The target is a Fis family transcriptional regulator from Gammaproteobacteria.

Target sequence: MKKTDKKHEKAIITALTKVCDQAMETFEGFQWLTHQVDFNDISRSIKVTCVFETRAQVSHFIGSPTGGEKRKEMSRLIQSELKPLGIQLQDSFKQIKFDSEEACLEEHQGKWNHRLGNL

Starting antibody Fv, numbered sequentially along each chain: VH: QVQLVQSGAEVKKPGSSVKVSCKASGGIFVLRIYSWVRQAPGQGLEYLGWIYPLEGETKYNEKFKGRVTITADKSTSTAYMELSSLRSEDTAVYYCARRRFYGGYGSGDPIYWGQGTMVTVSS VL: DVVMTQSPLSLPVTLGQPASISCRSSQSLLDDYGNTLLYWFQQRPGQSPRRLIYKASNRYSGVPDRFSGSGSGTDFTLKISRVEAEDVGVYYCMQLLEYPLTFGQGTKLEIK

The two are predicted to dock like this:
């Protein structure tokens, strides 16, 4: 990892830490989030995965009228924290994902590095 | 919501063993680390070890290695700590605590504590 | 093992006055991603520990804003801006960088 890439990643982690802290307070079932990024094209490649405990919690978060507004709130928060870094998401629906520990357990035996894969 | 409910207080003789249980509710049992910590009267917190039930992996504080055994029962969502060859200095409140095994950066590592189990070792 | 050293061990404070608790680690608690793996807990008399601060400076949900954490590397501080009666108890720092997890000795906060 280049020195400038380490600096950029540290800034991304700091920004998304604020998102994570607020999500822990706001959204039932939220557990943690992570990012993946290709430093050759940050704005197009960055992917944020928001992890809940259960499949049902993800479905409720995404698929209900109340969950739909919460999904939009999370997406806006992520984009607002990344914007000062010069990172403009090109397709937020593809670049912001929602997943669950339950799904990872059932489909990938709890192994997140396998489930998240490469960009 | 997470709850960790521990077994009741015990009085033991020196040289015997004690096994404390910690029943978890809320969340997926096998995807968490269950840690054991003790607190002697008027003293600070001391770490004993942990278990990750999905893989059965354990780690022990070397101070207690050979005397402490940590296990888990997936069917009852219960973690156990057994301390053998008890001495009077093992008199303490024993806590279980839960945290995530894997988590991204940024989130608080939510450590949830059981109510504690008093173990008294006296002749 | 990472040694965690708190000071003071006893802290009498007048109601409404600030309190400050220091914690030192025997090595840096900074991980490769820039996180400082230092945590603060409060233990009220007769209760189990209660989470206060994660990653040196972040309050857990439900923790009053009069609590703040600061510091980096090896030197950390927990501050209470205006001590209230319910703040009586023992405060612990803990590191999560290296196994085994280790705690400071505790700081007993008392009202004068």
């Amino acid at each position: 990892m280049k020195k400038t890439d380490k600096k950029h990643e540290k800034a991304i982690i700091t920004a998304l830490t604020k998102v994570c802290d607020q999500a822990m307070e706001t959204f039932e079932g939220f557990q943690w989030l992570t990012h993946q990024v290709d430093f050759n094209d940050i704005s197009r490649s960055i992917k944020v995965t928001c992890v809940f405990e259960t499949r049902a919690q993800v479905s409720h978060f995404i698929g209900s009228p109340t969950g739909g507004e919460k999904r939009k709130e999370m997406s806006r928060l992520i984009q607002s924290e990344l914007k000062p870094l010069g990172i403009q998401l090109q397709d937020s629906f593809k670049q912001i994902k929602f997943d669950s520990e339950e799904a990872c357990l059932e489909e990938h035996q709890g192994k997140w590095n396998h489930r998240l894969g490469n960009l | 919501q997470v709850q960790l409910v521990q077994s009741g207080a015990e009085v033991k003789k020196p040289g015997s063993s004690v096994k404390v249980s910690c029943k978890a509710s809320g969340g997926i049992f096998v995807l968490r680390i269950y840690s054991w910590v003790r607190q002697a009267p008027g003293q600070g917190l001391e770490y004993l070890g942990w278990i990750y039930p999905l893989e059965g992996e354990t780690k022990y504080n070397e101070k207690f290695k050979g005397r402490v055994t940590i296990t888990a029962d997936k069917s009852t969502s219960t973690a156990y700590m057994e301390l053998s060859s008890l001495r009077s200095e093992d008199t303490a409140v024993y806590y279980c605590a839960r945290r995530r095994f894997y988590g991204g950066y940024g989130s608080g590592d939510p450590i949830y504590w059981g109510q504690g189990t008093m173990v008294t070792v006296s002749s | 093992d990472v040694v965690m050293t708190q000071s003071p061990l006893s802290l009498p404070v007048t109601l409404g006055q600030p309190a400050s608790i220091s914690c030192r680690s025997s090595q840096s608690l900074l991980d490769d991603y820039g996180n400082t793996l230092l945590y603060w807990f409060q233990q009220r008399p007769g209760q189990s520990p209660r989470r206060l601060i994660y990653k040196a400076s972040n309050r857990y949900s439900g923790v009053p804003d009069r609590f703040s954490g600061s510091g980096s590397g090896t030197d950390f501080t927990l501050k209470i801006s205006r001590v209230e009666a319910e703040d009586v108890g023992v405060y612990y720092c803990m590191q999560l960088l290296e196994y085994p997890l280790t705690f400071g000795q505790g700081t007993k906060l008392e009202i004068k």

All structures and binding outcomes here are computed predictions, with no experimental measurements behind them.

## Design 1

Heavy Val30Trp, Glu55Tyr and Ser107Asn are combined with light Asn58Arg. Heavy Val30 rests against target Leu105, while the other three residues only graze the target. The predicted affinity trails that of the baseline, the starting Fv, which is retained. No reliable pose emerges, so contacts cannot explain the loss.

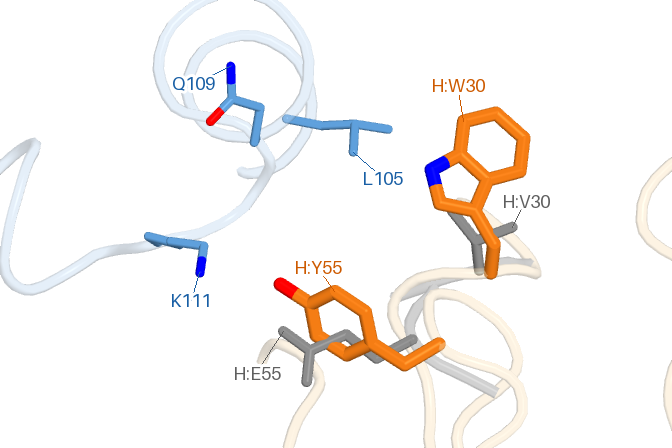
Heavy Glu55Tyr and Val30Trp are overlaid on the baseline pose near target Leu105, Gln109 and Lys111, with old side chains gray, new ones orange and target residues blue. Only one of the repeated predictions is pictured each time, with dashes for its possible hydrogen bonds; a bond that most other predictions lack is treated as absent in the text.

## Design 2

Light Asn35Gly removes a CDR-L1 side chain that has no persistent target contact. The design is predicted to rank alongside the baseline as a binder, and the edit is dropped. Glycine makes no lasting contact either, suggesting that this side chain contributes little.

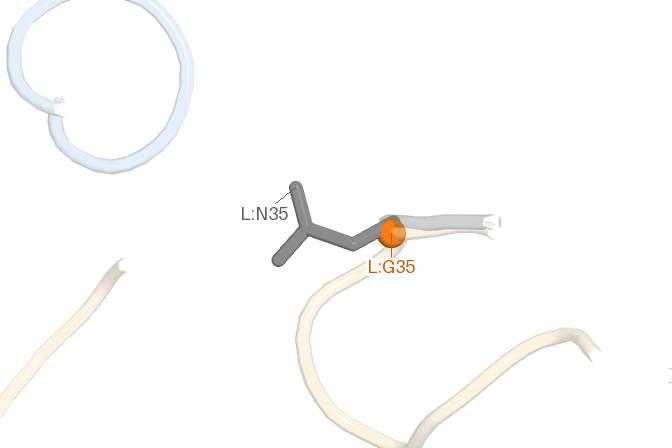
Light Asn35Gly is shown with the baseline overlaid on the new pose and no target residue near enough to draw.

## Design 3

Heavy Arg100Leu, Tyr102Pro, Tyr105Gly and Ser107Ala alter CDR-H3. Heavy Arg100 contacts target Gln31, heavy Tyr102 meets target Trp32 and Trp112, and heavy Ser107 makes only glancing contact. Heavy Tyr105 covers target Ile13, Leu16 and Leu33 through His35, hydrogen-bonding to the histidine.

Given these edits, the Fv is predicted to bind worse, so the baseline stands. The new design's pose is uncertain. The combination may reshape the loop unfavorably, but no single edit can be blamed.

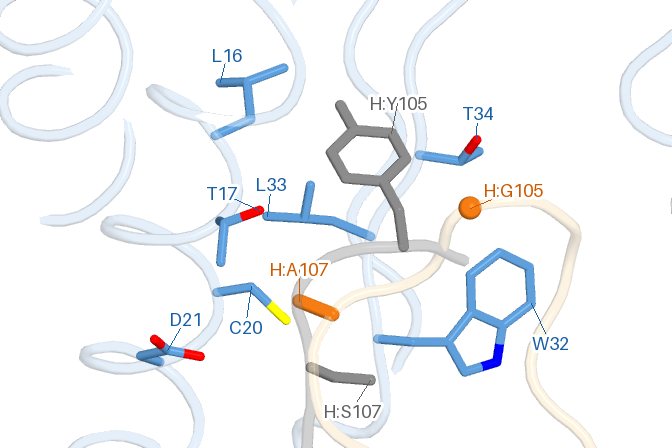
Heavy Tyr105Gly and Ser107Ala are overlaid on the baseline pose near target Cys20, Asp21 and Trp32 through Thr34.

## Design 4

Heavy Leu31Trp enlarges a residue lying against target Glu101 and Leu105, and heavy Gly108Ile adds bulk where glycine skims target Asp21. The modelled affinity falls below that of the baseline, and neither edit is kept. Crowding is possible, but there is no dependable pose to show it.

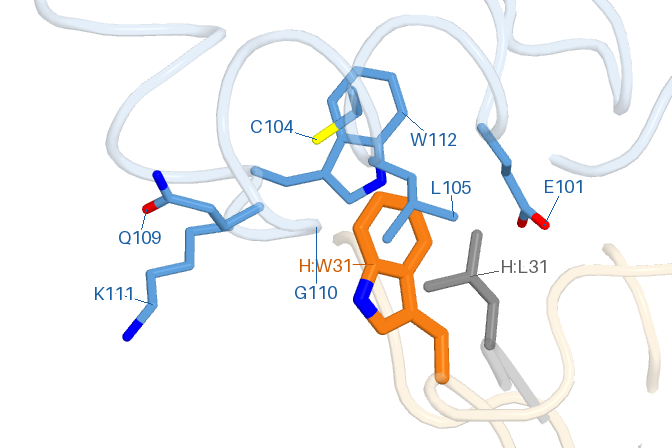
Heavy Leu31Trp is overlaid on the baseline pose near target Glu101, Leu105 and Trp112.

## Design 5

Heavy Tyr105Gly is paired with heavy Gly106Ile. The tyrosine spans target Ile13, Leu16 and Leu33 through His35, whereas the glycine only brushes target Thr17, Cys20 and Asp21. With this pair, the Fv is predicted to rank far above the baseline as a binder, and it becomes the new baseline.

The pose shifts, and light Tyr54 leaves target Asp21. Heavy Gly105 makes little contact, but heavy Ile106 nestles against target Ile13, Leu16, Thr17, Cys20 and Leu33, forming a main-chain hydrogen bond with the Leu33 backbone. Glycine's flexibility may let isoleucine reach this largely hydrophobic surface between helix and strand, although neither edit is tested alone.

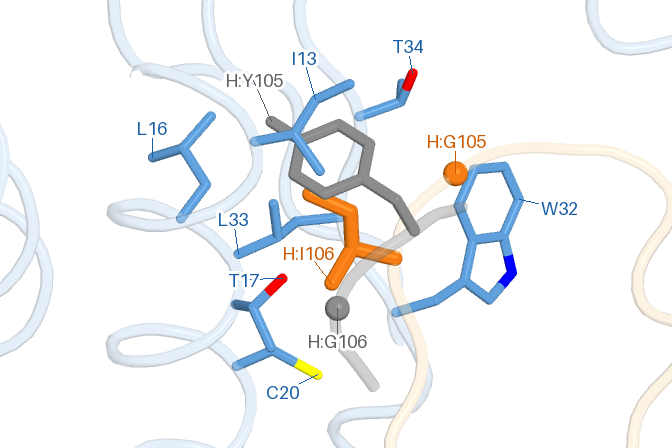
Heavy Tyr105Gly and Gly106Ile are shown with target Ile13, Leu16, Thr17, Cys20 and Leu33.

## Design 6

The edits are heavy Leu31Val, Phe101Tyr, Gly104Tyr and Ser107Ala. The leucine contacts target Glu101 and Leu105, the phenylalanine has no steady partner, and the glycine and serine skim the area around target Trp32. So edited, the Fv is expected to bind better than the baseline, and all four edits are carried forward.

The pose moves again. Heavy Tyr104 lies against target Ile13, Thr17, Thr34 and His35, hydrogen-bonding to the histidine's backbone and side chain. Heavy Tyr101 meets target Trp32, heavy Val31 keeps target Glu101, and heavy Ala107 has no stable contact. Elsewhere, heavy Arg100 trades target Trp32 for Met24 and a salt bridge to Asp21, heavy Leu54 reaches target Gly110, and heavy Ile106 loses target Ile13 and Leu16. The new tyrosines plausibly help by adding aromatic surface and hydrogen bonds, but this design does not separate the four edits.

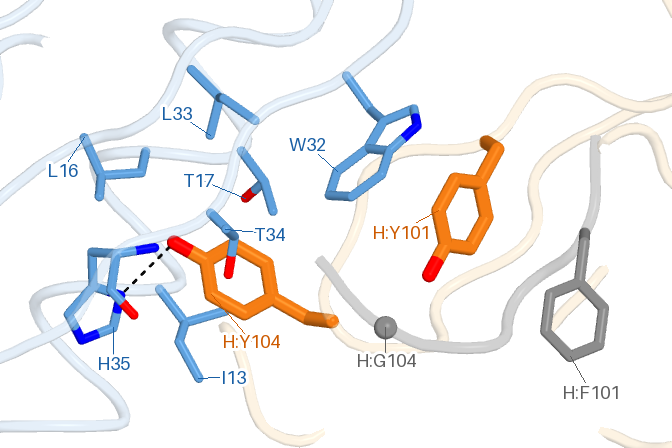
Heavy Gly104Tyr and Phe101Tyr are shown with target Ile13, Thr17 and Trp32 through His35.

## Design 7

Light Asp32Glu lengthens a residue that has a backbone hydrogen bond with target Lys10. The computed affinity roughly equals that of the baseline, which is retained. A salt bridge to the same lysine replaces the hydrogen bond, perhaps an even exchange once the longer side chain is immobilized.

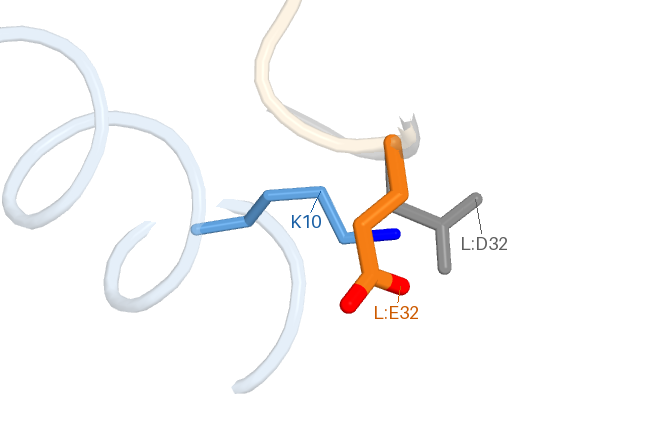
Light Asp32Glu is shown with target Lys10.

## Design 8

Heavy Arg100Tyr replaces a residue that now forms salt bridges with target Asp21 and Glu25 and leans on Met24. The design is expected to rank far below the baseline as a binder and is discarded. No reliable pose is obtained, but losing the positive charge beside two helical acids is a plausible cause.

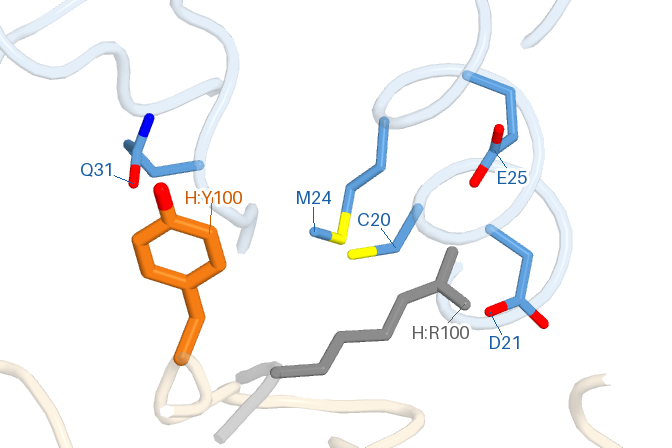
Heavy Arg100Tyr is overlaid on the baseline pose near target Asp21, Met24 and Glu25.

## Design 9

Heavy Ile28Tyr alters a CDR-H1 residue that contacts target Glu53, Glu101 and Glu102, with a backbone hydrogen bond to Glu53. The Fv is predicted to bind about as well as before, and the baseline is unchanged. Tyrosine touches target Glu53, Glu102 and Leu105 without that hydrogen bond, so gains and losses may cancel.

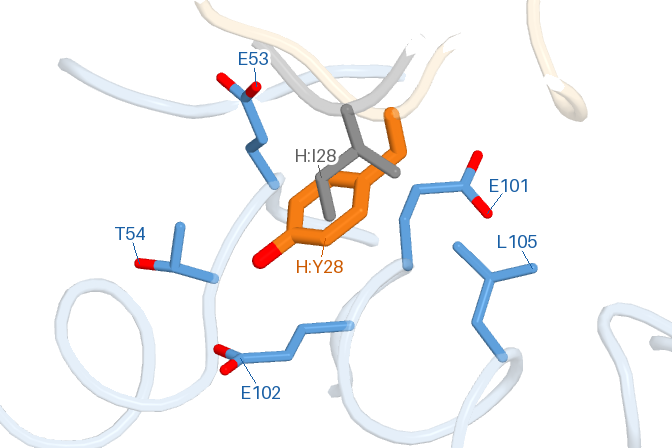
Heavy Ile28Tyr is shown with target Glu53, Glu101, Glu102 and Leu105.

## Design 10

Heavy Ile28Lys and Gly103Leu accompany light Asp32Tyr and Tyr33Ile. Heavy Ile28 sits among target Glu53, Glu101 and Glu102, and heavy Gly103 grazes target Trp32 and Leu33. Both light residues engage target Lys10, and light Tyr33 also contacts target Ile13 and has a backbone hydrogen bond with Thr14.

The expected affinity lags far behind that of the baseline, and the edits are dropped. Without a trustworthy pose, the cause is unresolved.

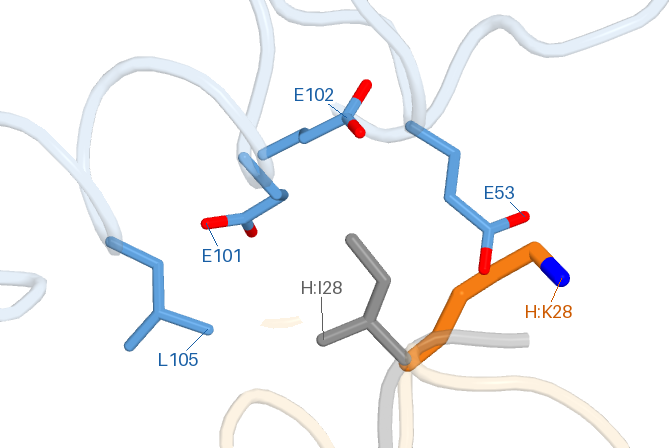
Heavy Ile28Lys is overlaid on the baseline pose near target Glu53, Glu101, Glu102 and Leu105.

## Design 11

Heavy Tyr101Phe and Tyr104Asn join light Tyr33Thr and Tyr54Arg. On the target, the heavy tyrosines contact Trp32 and the Ile13/His35 patch, respectively, and the light ones contact the helix around Ile13 and Asp21. The design is predicted to rank far below the baseline as a binder and is not kept.

In a shifted pose, heavy Phe101 loses steady contact, while heavy Asn104 and light Thr33 scarcely reach the target. Light Arg54 forms a salt bridge with target Asp21, but heavy Arg100 loses both its bridges. Heavy Ile106 regains target Ile13 and Leu16. The lost aromatic packing and charge pairing probably outweigh these gains.

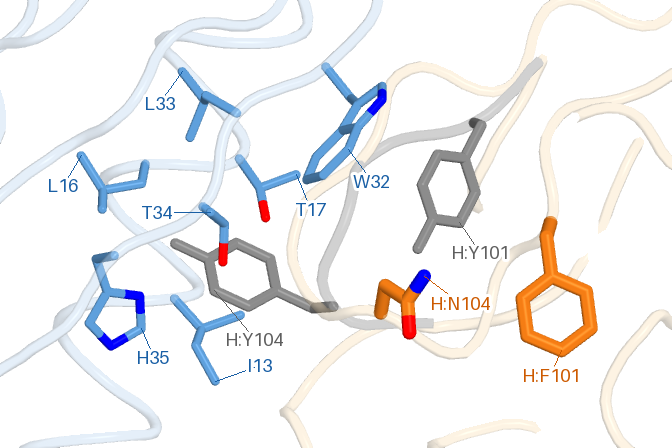
Heavy Tyr104Asn and Tyr101Phe are shown with target Ile13, Thr17 and Trp32 through His35.

## Design 12

Heavy Tyr102Arg is combined with heavy Tyr104Phe. The first tyrosine now lies along target Thr17, Cys20 and Asp21, hydrogen-bonding to Asp21, and the second hydrogen-bonds to target His35. With these edits, the Fv is expected to bind worse, so the baseline stays.

Heavy Arg102 instead forms a salt bridge with target Glu101, and heavy Phe104 touches target Ile13 and Leu33 but loses His35. The missing hydrogen bonds may explain the decline, although either edit could dominate.

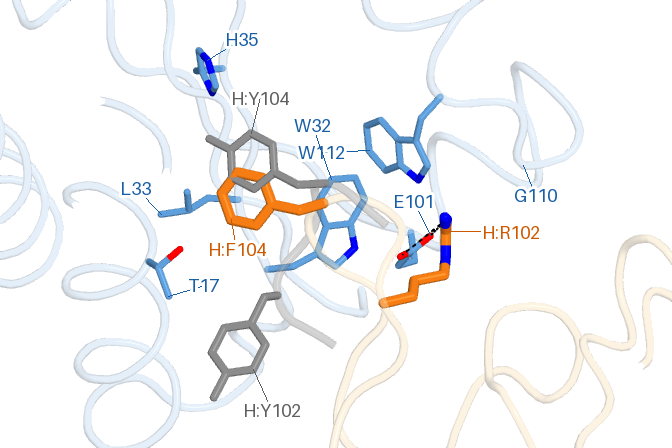
Heavy Tyr104Phe and Tyr102Arg are shown with target Thr17, Leu33, His35 and Glu101.

## Design 13

Heavy Tyr101Ile replaces the ring resting on target Trp32. The predicted affinity trails that of the baseline, and tyrosine is retained. Isoleucine still touches target Trp32, and heavy Tyr104 gains target Leu33, but heavy Tyr102 loses target Cys20 and Asp21, including its hydrogen bond. Heavy Tyr101 may therefore help position its neighbor.

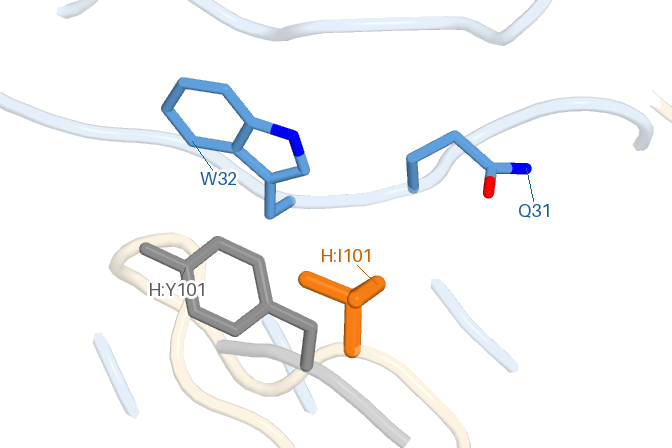
Heavy Tyr101Ile is shown with target Gln31 and Trp32.

## Design 14

Heavy Arg100Lys changes the residue that pairs with target Asp21 and Glu25 and contacts Met24. The design is predicted to rank above the baseline as a binder, and the edit is kept. Lysine preserves the target Asp21 bridge and Met24 contact, while light Ser61 gains a hydrogen bond to target Glu25. A smaller charged tip may satisfy the acidic patch while letting the light chain approach.

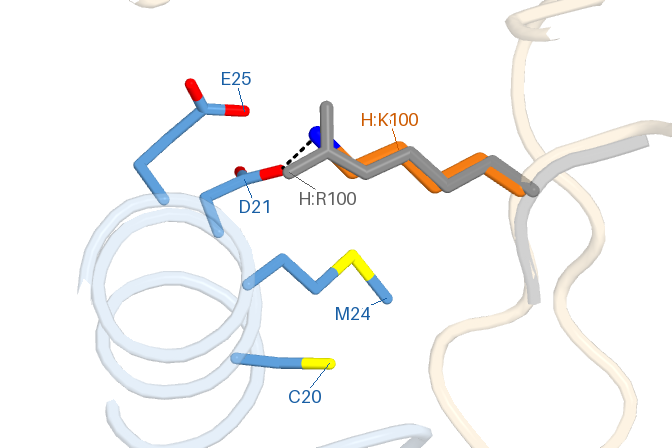
Heavy Arg100Lys is shown with target Cys20, Asp21, Met24 and Glu25.

## Final design and target preferences

Design 14 is the best overall and is predicted to bind far better than the starting Fv, with a confidently modelled interface. It carries heavy Leu31Val, Arg100Lys, Phe101Tyr, Gly104Tyr, Tyr105Gly, Gly106Ile and Ser107Ala.

Final sequence: VH: QVQLVQSGAEVKKPGSSVKVSCKASGGIFVVRIYSWVRQAPGQGLEYLGWIYPLEGETKYNEKFKGRVTITADKSTSTAYMELSSLRSEDTAVYYCARRKYYGYGIAGDPIYWGQGTMVTVSS VL: DVVMTQSPLSLPVTLGQPASISCRSSQSLLDDYGNTLLYWFQQRPGQSPRRLIYKASNRYSGVPDRFSGSGSGTDFTLKISRVEAEDVGVYYCMQLLEYPLTFGQGTKLEIK

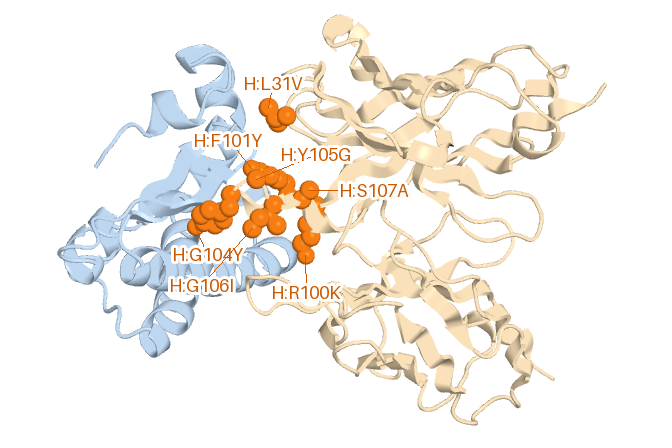
The final complex is shown with the target pale blue, the binder pale orange and side chains that differ from the start as orange spheres.

The predictions favor a CDR-H3 that spans the target's Ile13 to Glu25 helical face and Trp32 to His35 strand. They prefer a cation at heavy 100, lysine over arginine, beside target Asp21. They also favor tyrosines at heavy 101, against target Trp32, and at heavy 102 and 104, which combine packing with hydrogen bonds to target Asp21 and His35. Heavy Gly105 and Ile106 are favored as a pair, possibly for loop shape, since neither is a main contact in the final model.

Around this core, hydrophobic heavy residues 28, 30, 31 and 54 meet target Leu105, and heavy Arg32 pairs with target Glu53 and Glu101. Light Tyr33, Tyr54, Lys55 and Ser61 line the target helix. Heavy Ile28Tyr and light Asp32Glu and Asn35Gly are tolerated without predicted gain. The predictions argue against removing the charge at heavy 100, placing isoleucine at heavy 101, or giving up several interface tyrosines together, even when a new salt bridge results.